The target was ferrous iron transport protein A from Sedimentisphaera.

Target sequence: MKLTEVPAGKICTIKSISAEDRYLKRFVEMGLRAGACVKVLRFAPLGDPIEVKLGNAFISIRCENAGNIEVDLADISN

Starting antibody Fv, numbered sequentially along each chain: VH: EVQLVESGGGLVQPGGSLRLSCAASGFTFSEAAMVWVRQAPGKGLEWVAFILYDGSEKYYADTMKGRFTISRDNSKNTLYLQMNSLRAEDTAVYYCTRINSEDSSFGVWGQGTLVTVSS VL: DIQMTQSPSSLSASVGDRVTITCSASSSIYTVYWYQQKPGKSPKPWIYRTSNLESGVPSRFSGSGSGTDFTLTISSLQPEDFATYYCQHSTYDSVTFGQGTKVEIK

Predicted structure:
């Protein structure tokens, strides 16, 4: 599923990231890559961007870029 | 009951000014992001402006920039639209609407107030 | 800036017909919202995030799409469904509506 489809409050694991998204490359050094654990915190009022927790970092990802991130929901996403 | 009631519309000459008000009730106004949307007679919906719940962020459609100002008074549960340098193409019904925090839709709409710009 | 073009601009259909309304964006977008508006009334939220029905929206309505092309479908048109439908997209700082599709009784 796409990161943009994950409900707020849920944890997911990055499965893959589309290779052509240059915007997402800026977050690779923060650990935005396959296998990383990401928590979706909230959506901005107009529904874009998405705020996520990646490790100890809080980052905002535009929905047009977040739609290039494939994820699997975590089994224990309470 | 959640309600939004627009007022302040009327007939105004080109180049004139008008201030619209939107009275909110039935919800915590100070926690809601608000939008103005207009609709010319027989035409579609057109976004005008956005304001964040605390007034710290404001965004405008390009055609309104510099002429229209969105504001809010959270102590009075009231949203405002100051319209200056009005033109014939600004003739429309003006709606205030509340963004639903759960899904980001424009969830609650007022009945609208008509602004007519004519010589 | 993203342009949103709805097709058709209007249509006539009979009760019981399957109706499909298309919303096309000038470049790829993530999601759309749909609103229903009846004459003399304010718009109502109808579908959010492409495919999710707002509370109270009948199950005969559905939404789908991705990229540049999005649809609203009514599986069996009812008398209360005759209205104008608008698609809408937002970015973090802007909002765009389609021009509307009027659904009329045949």
């Amino acid at each position: 599923m796409k990161l943009t489809e994950v409900p707020a409050g849920k944890i997911c694991t990055i499965k893959s990231i589309s290779a052509e998204d240059r915007y997402l490359k800026r977050f690779v050094e923060m650990g935005l890559r396959a296998g990383a654990c990401v928590k979706v915190l909230r959506f901005a009022p107009l529904g874009d961007p998405i705020e996520v927790k990646l490790g100890n970092a809080f980052i905002s990802i535009r929905c047009e870029n977040a739609g290039n991130i494939e994820v699997d929901l975590a089994d224990i996403s309470n | 009951e959640v309600q939004l009631v627009e007022s302040g519309g009327g007939l105004v000459q080109p180049g004139g000014s008008l201030r619209l008000s939107c009275a909110a009730s039935g919800f915590t106004f100070s926690e809601a992001a608000m939008v103005w949307v207009r609709q010319a007679p027989g035409k579609g919906l057109e976004w005008v402006a956005f304001i964040l719940y605390d007034g710290s962020e404001k965004y405008y459609a390009d055609t309104m920039k510099g002429r229209f100002t969105i504001s809010r008074d959270n102590s009075k549960n009231t949203l405002y639209l100051q319209m200056n340098s009005l033109r014939a193409e600004d003739t429309a019904v003006y709606y205030c609407t509340r963004i639903n925090s759960e899904d980001s839709s424009f969830g609650v709409w007022g009945q609208g107030t008509l602004v007519t710009v004519s010589s | 800036d993203i342009q949103m073009t709805q097709s058709p601009s209007s249509l006539s259909a009979s009760v019981g017909d399957r109706v499909t309304i298309t919303c096309s964006a000038s470049s790829s977008i993530y999601t759309v919202y749909w609103y229903q508006q009846k004459p003399g009334k304010s718009p109502k939220p109808w579908i959010y995030r492409t495919s999710n029905l707002e509370s109270g929206v009948p199950s005969r309505f559905s939404g789908s799409g991705s990229g540049t092309d999005f649809t609203l479908t009514i599986s069996s048109l009812q008398p209360e469904d005759f209205a104008t439908y608008y698609c809408q997209h937002s970015t973090y700082d802007s909002v765009t509506f389609g021009q509307g599709t009027k659904v009329e009784i045949k």

All structures and binding outcomes here are predictions from modeling, not measurements.

## Design 1

With F to M at VH position 50, L to R at VH position 52 and Y to P at VL position 30, binding was expected to decrease sharply from the starting sequence. VH F50 had packed on target loop residues P45 and L46, VH L52 had grazed P45, and VL Y30 had rested on target T4 and C63. Losing both aromatic rings may have mattered, but no reliable pose emerged. The parent sequence was kept.

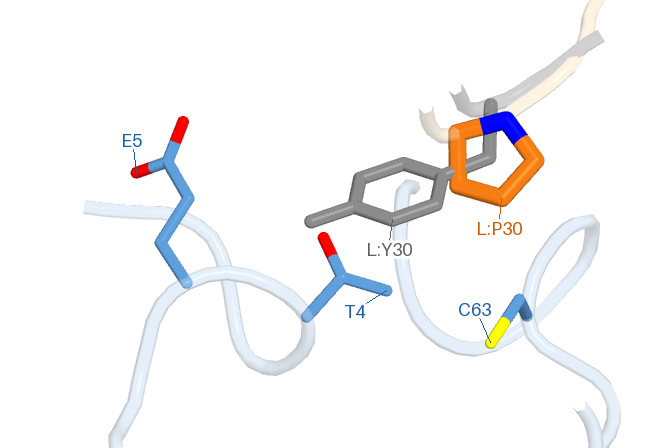
Y to P at VL position 30, overlaid on the parent pose near target T4, E5 and C63, with the old side chain gray, the new one orange and the target blue. Only one of the repeated predictions is pictured each time, with dashes for its possible hydrogen bonds; a bond that most other predictions lack is treated as absent in the text.

## Design 2

Changing I to R at VH position 99 and D to Q at VL position 93 was computed to be strongly negative for binding. VH I99 had packed on target P45, while VL D93 only brushed target L46. A long, charged arginine probably suited the nonpolar proline poorly, though the pose was too uncertain to tell. Both changes were dropped.

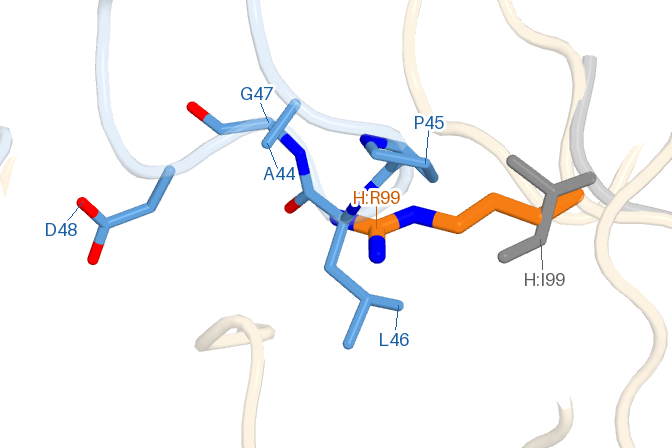
I to R at VH position 99, overlaid on the parent pose beside target A44 through D48.

## Design 3

With Y to T at position 30, R to D at position 49 and T to V at position 91, all in VL, predicted affinity fell steeply. The changes removed the ring against target T4 and C63, reversed the charge of the side chain on target F43, and altered a marginal contact with target L46 and D48. Without a dependable pose, the cause stayed unresolved. None was retained.

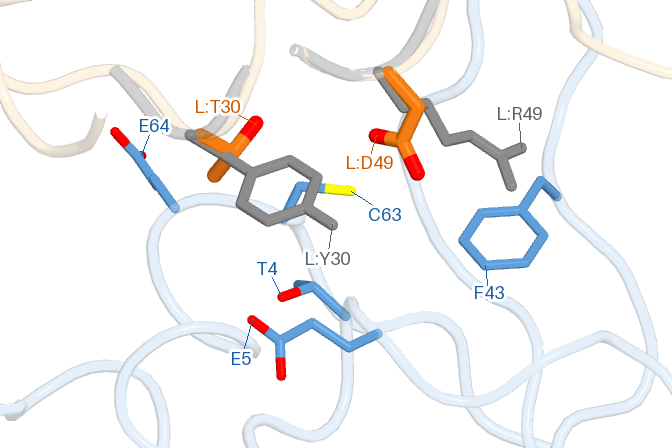
Y to T at VL position 30 and R to D at VL position 49, overlaid on the parent pose near target T4, E5, F43, C63 and E64.

## Design 4

After L to S at position 52 and S to T at position 104, both in VH, binding was expected to increase. VH position 52 gave up its faint contact with target P45. In CDR-H3, S104 had hydrogen-bonded to the target backbone at P45 and G47; T104 instead packed on both and on F43, plausibly helped by its extra methyl. VL S51 also gained a hydrogen bond to target E5. The pair entered the parent sequence together.

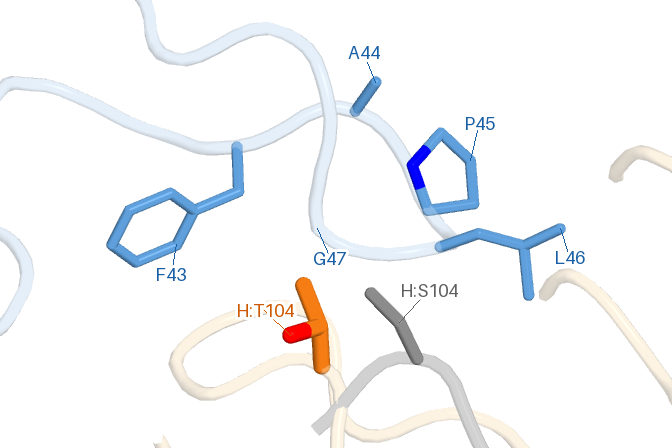
S to T at VH position 104, beside target F43 through G47.

## Design 5

F to T at VH position 50 was computed to be negative for binding. The phenylalanine in CDR-H2 had covered target P45 and L46, whereas threonine reached only L46. This isolated change suggested that a broad nonpolar ring was needed to span both. F50 stayed.

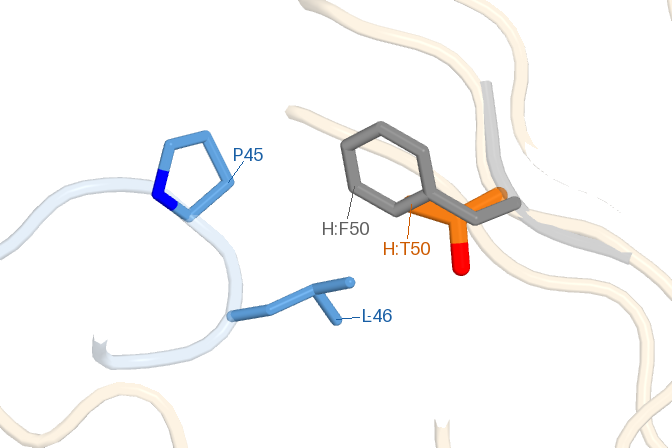
F to T at VH position 50, with target P45 and L46.

## Design 6

With N to W at position 52 and S to T at position 90, both in VL, predicted affinity rose. W52 in CDR-L2 kept asparagine's hydrogen bond to the target E5 backbone and its packing on P7, and its larger ring also reached target L73. T90 still packed on target L46 and added a hydrogen bond to its backbone. VL Y48 gained contact with target P7, while VL R49 and S51 lost hydrogen bonds to target G47 and E5, respectively. Both changes were carried forward.

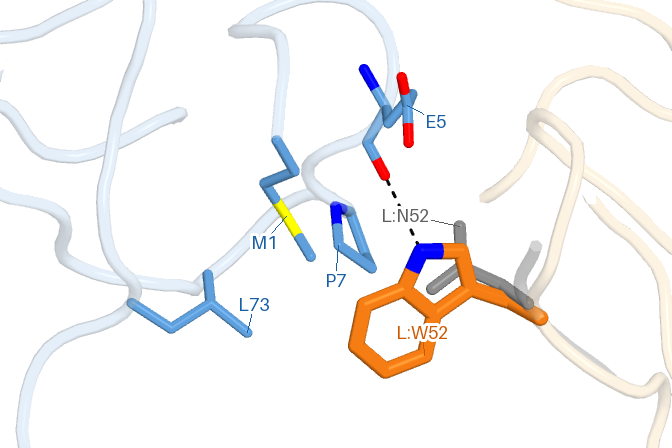
N to W at VL position 52, with target M1, E5, P7 and L73.

## Design 7

After A to L at VH position 33, Y to P at VH position 59 and T to I at VL position 50, binding was expected to drop substantially. VH L33 still packed on target P45, but VH I99 and T104 no longer did, suggesting that leucine crowded the site. VH position 59 lost a light touch on target L46, and VL Y92 left target D48. Although VL I50 packed more closely on target E5, the set was discarded.

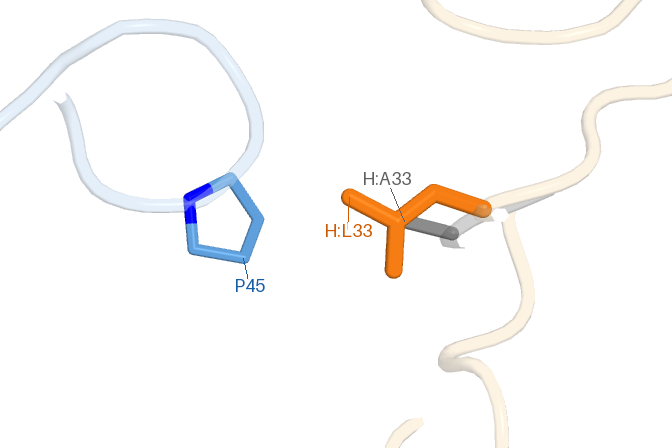
A to L at VH position 33, with target P45.

## Design 8

E to Q at VH position 102 with T to S at VL position 90 was computed to be roughly flat for binding. Either residue at VH position 102 only skimmed target A8 and F43. VL S90 packed on target L46 without the backbone hydrogen bond. That bond thus seemed dispensable, pointing to VL W52 as the likelier source of the gain in design 6. The parent sequence stood.

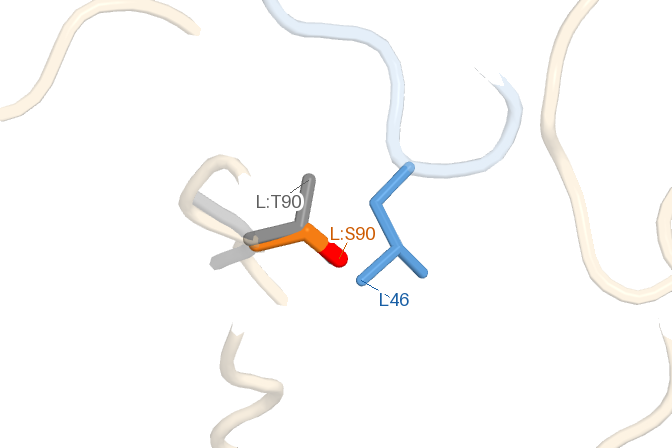
T to S at VL position 90, with target L46.

## Design 9

With T to G at VH position 104 and W to N at VL position 52, predicted affinity fell markedly. Glycine gave up the packing on target F43 and G47 and hardly reached P45. Asparagine kept the target E5 and P7 contacts but lost L73, and VL Y48 slipped off P7. Hydrogen bonds regained by VL R49 and S51 apparently could not replace the nonpolar contact. Neither change was kept.

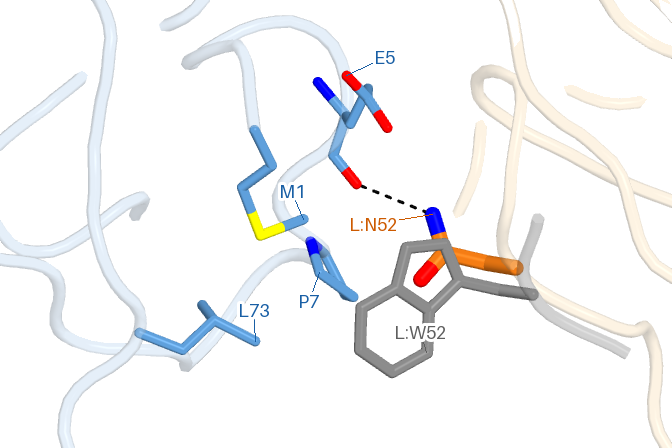
W to N at VL position 52, with target M1, E5, P7 and L73.

## Design 10

After Y to D at VH position 59, T to D at VL position 91 and D to I at VL position 93, binding was expected to decrease greatly. All three positions had lain at the fringe of target L46, and only VH position 59 lost that contact. The contacts did not explain so large a drop, though VL D91 may have been repelled by nearby target D48. The parent sequence was retained.

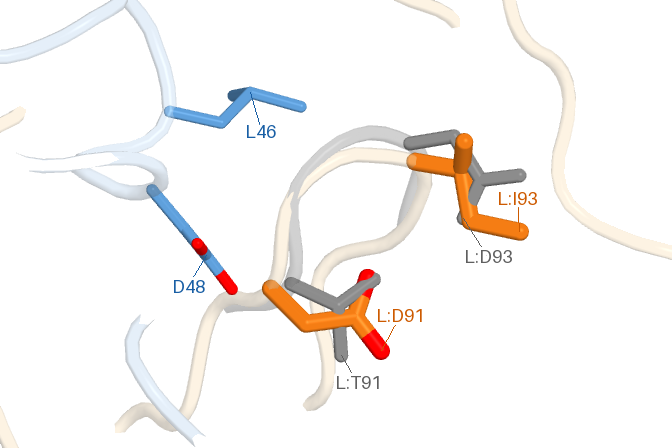
T to D at VL position 91 and D to I at VL position 93, with target L46 and D48.

## Design 11

T to S at position 90 and Y to S at position 92, both in VL, were computed to be about neutral for binding. S90 again lost the hydrogen bond to target L46. Y92 in CDR-L3 had packed on target D48 and R62, which serine scarcely reached, so this polar patch appeared to contribute little. Neither change was adopted.

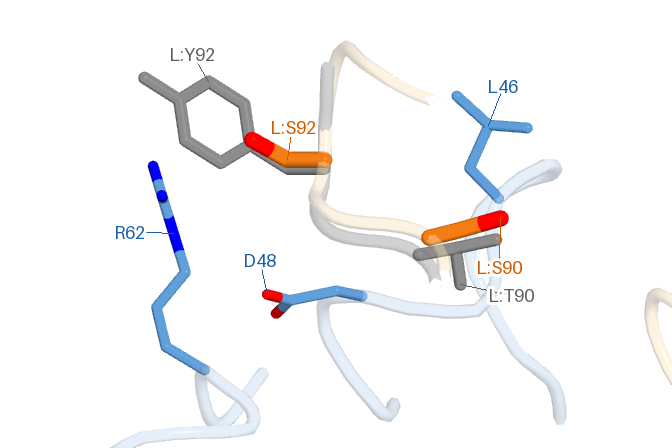
T to S at VL position 90 and Y to S at VL position 92, with target L46, D48 and R62.

## Design 12

With A to S at VH position 33, S to T at VH position 105 and T to V at VL position 31, predicted affinity rose. VH S33 stayed small and packed on target P45, while VH position 105 made no stable contact before or after. VL V31 packed on target T4 and E5, where threonine had only grazed T4, and VL R49 regained its bond to the target G47 backbone. Valine's closer fit was a plausible but unisolated cause. All three joined the parent sequence.

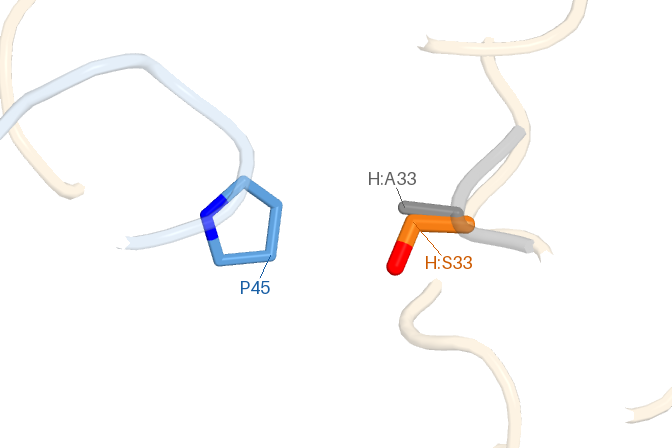
A to S at VH position 33, with target P45.

## Design 13

With E to Q at VH position 102 alone, binding was expected to stay about level. Both side chains lay at the margin of target A8 and F43, where charge seemed unimportant. E102 remained.

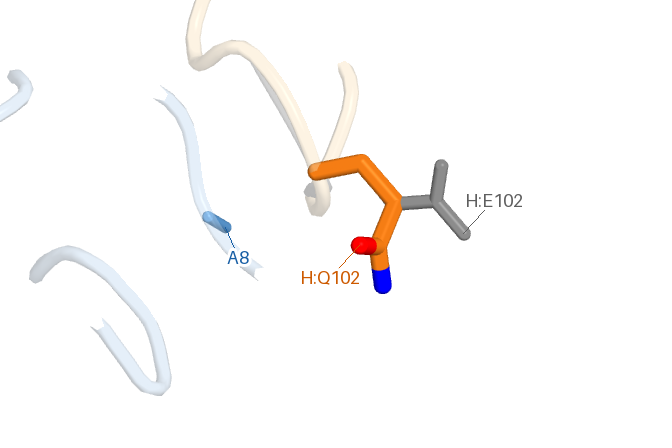
E to Q at VH position 102, with target A8.

## Design 14

S to L at VH position 33 with Y to W at VL position 48 was computed to be heavily negative for binding. Framework residue W48 packed on target P7 as tyrosine had. VH L33 touched target P45, but VH I99 and T104 again lost it, strengthening the case for crowding. VL contacts around the target helices also shifted. Both changes were set aside.

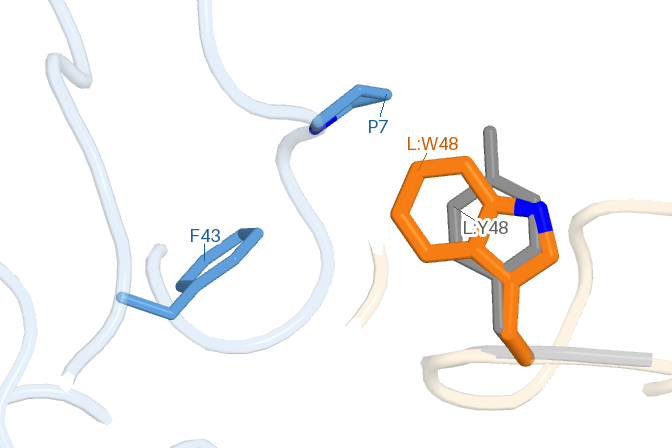
Y to W at VL position 48, with target P7 and F43.

## Design 15

With T to V at VL position 50, predicted affinity rose. Replacing a hydroxyl with a methyl turned a glancing contact with target E5 into packing, probably on glutamate's nonpolar stem. VL Y30, V31 and R49 gained packing on target G67, C63 and G47, respectively, although the Y30 backbone lost a hydrogen bond to target T4. This became the parent sequence.

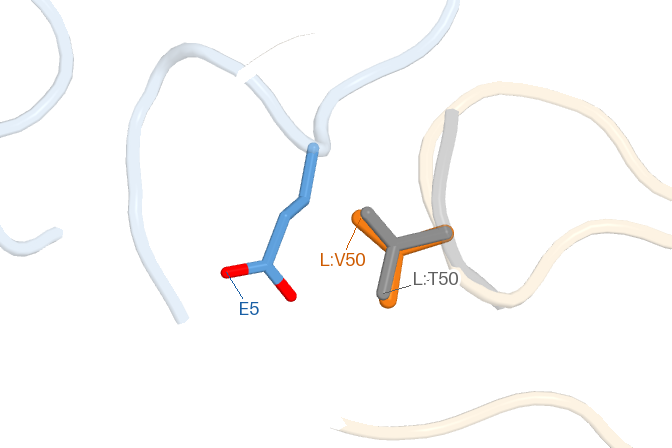
T to V at VL position 50, with target E5.

## Design 16

After S to N at VH position 33 and Y to M at VL position 92, binding was expected to remain about the same. Asparagine, somewhat smaller and more polar than leucine, packed on target P45 without displacing its neighbors. Methionine kept target R62 but lost D48, again suggesting a tolerant position. The parent sequence was unchanged.

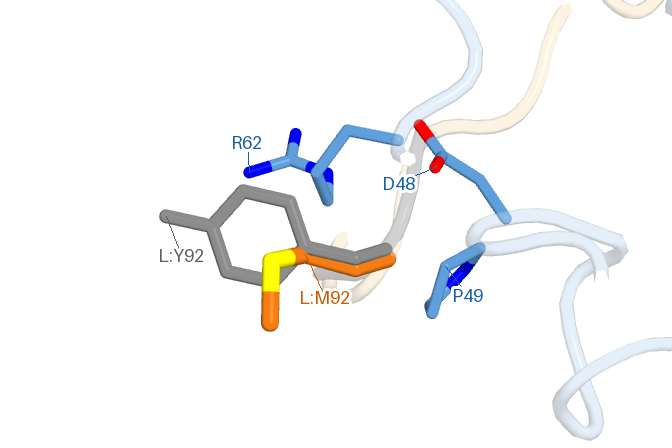
Y to M at VL position 92, with target D48, P49 and R62.

## Overall result

Design 15 was the best, with a confidently modeled interface and far stronger predicted binding than the start. It carried VH S33, S52, T104 and T105, and VL V31, V50, W52 and T90.

Final sequence: VH: EVQLVESGGGLVQPGGSLRLSCAASGFTFSEASMVWVRQAPGKGLEWVAFISYDGSEKYYADTMKGRFTISRDNSKNTLYLQMNSLRAEDTAVYYCTRINSEDTTFGVWGQGTLVTVSS VL: DIQMTQSPSSLSASVGDRVTITCSASSSIYVVYWYQQKPGKSPKPWIYRVSWLESGVPSRFSGSGSGTDFTLTISSLQPEDFATYYCQHTTYDSVTFGQGTKVEIK

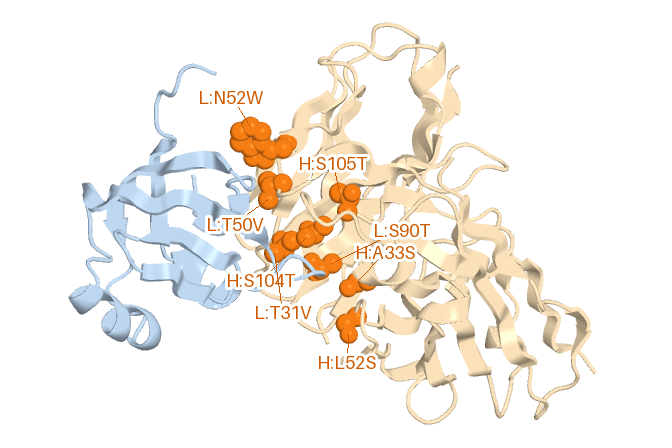
The final complex, with the target pale blue, the binder pale orange and side chains differing from the start as orange spheres.

The predictions favored enclosing the target's P45 and L46 loop with aromatic VH F50, branched VH I99 and T104, a compact residue at VH position 33, VL V95, and serine or threonine at VL position 90. Across target T4, E5, P7, C63 and L73, they favored aromatic VL Y30 and W52 and small nonpolar VL V31 and V50, with VL R49 reaching over to target F43 and G47. VL position 92 and VH position 102 tolerated the alternatives tried.

The predictions disfavored shrinking VH F50. Less certainly, since the changes came in groups, they argued against leucine at VH position 33, arginine at VH position 99, aspartate at VL position 49 or 91, and smaller side chains at VH position 104 or VL positions 30 and 52.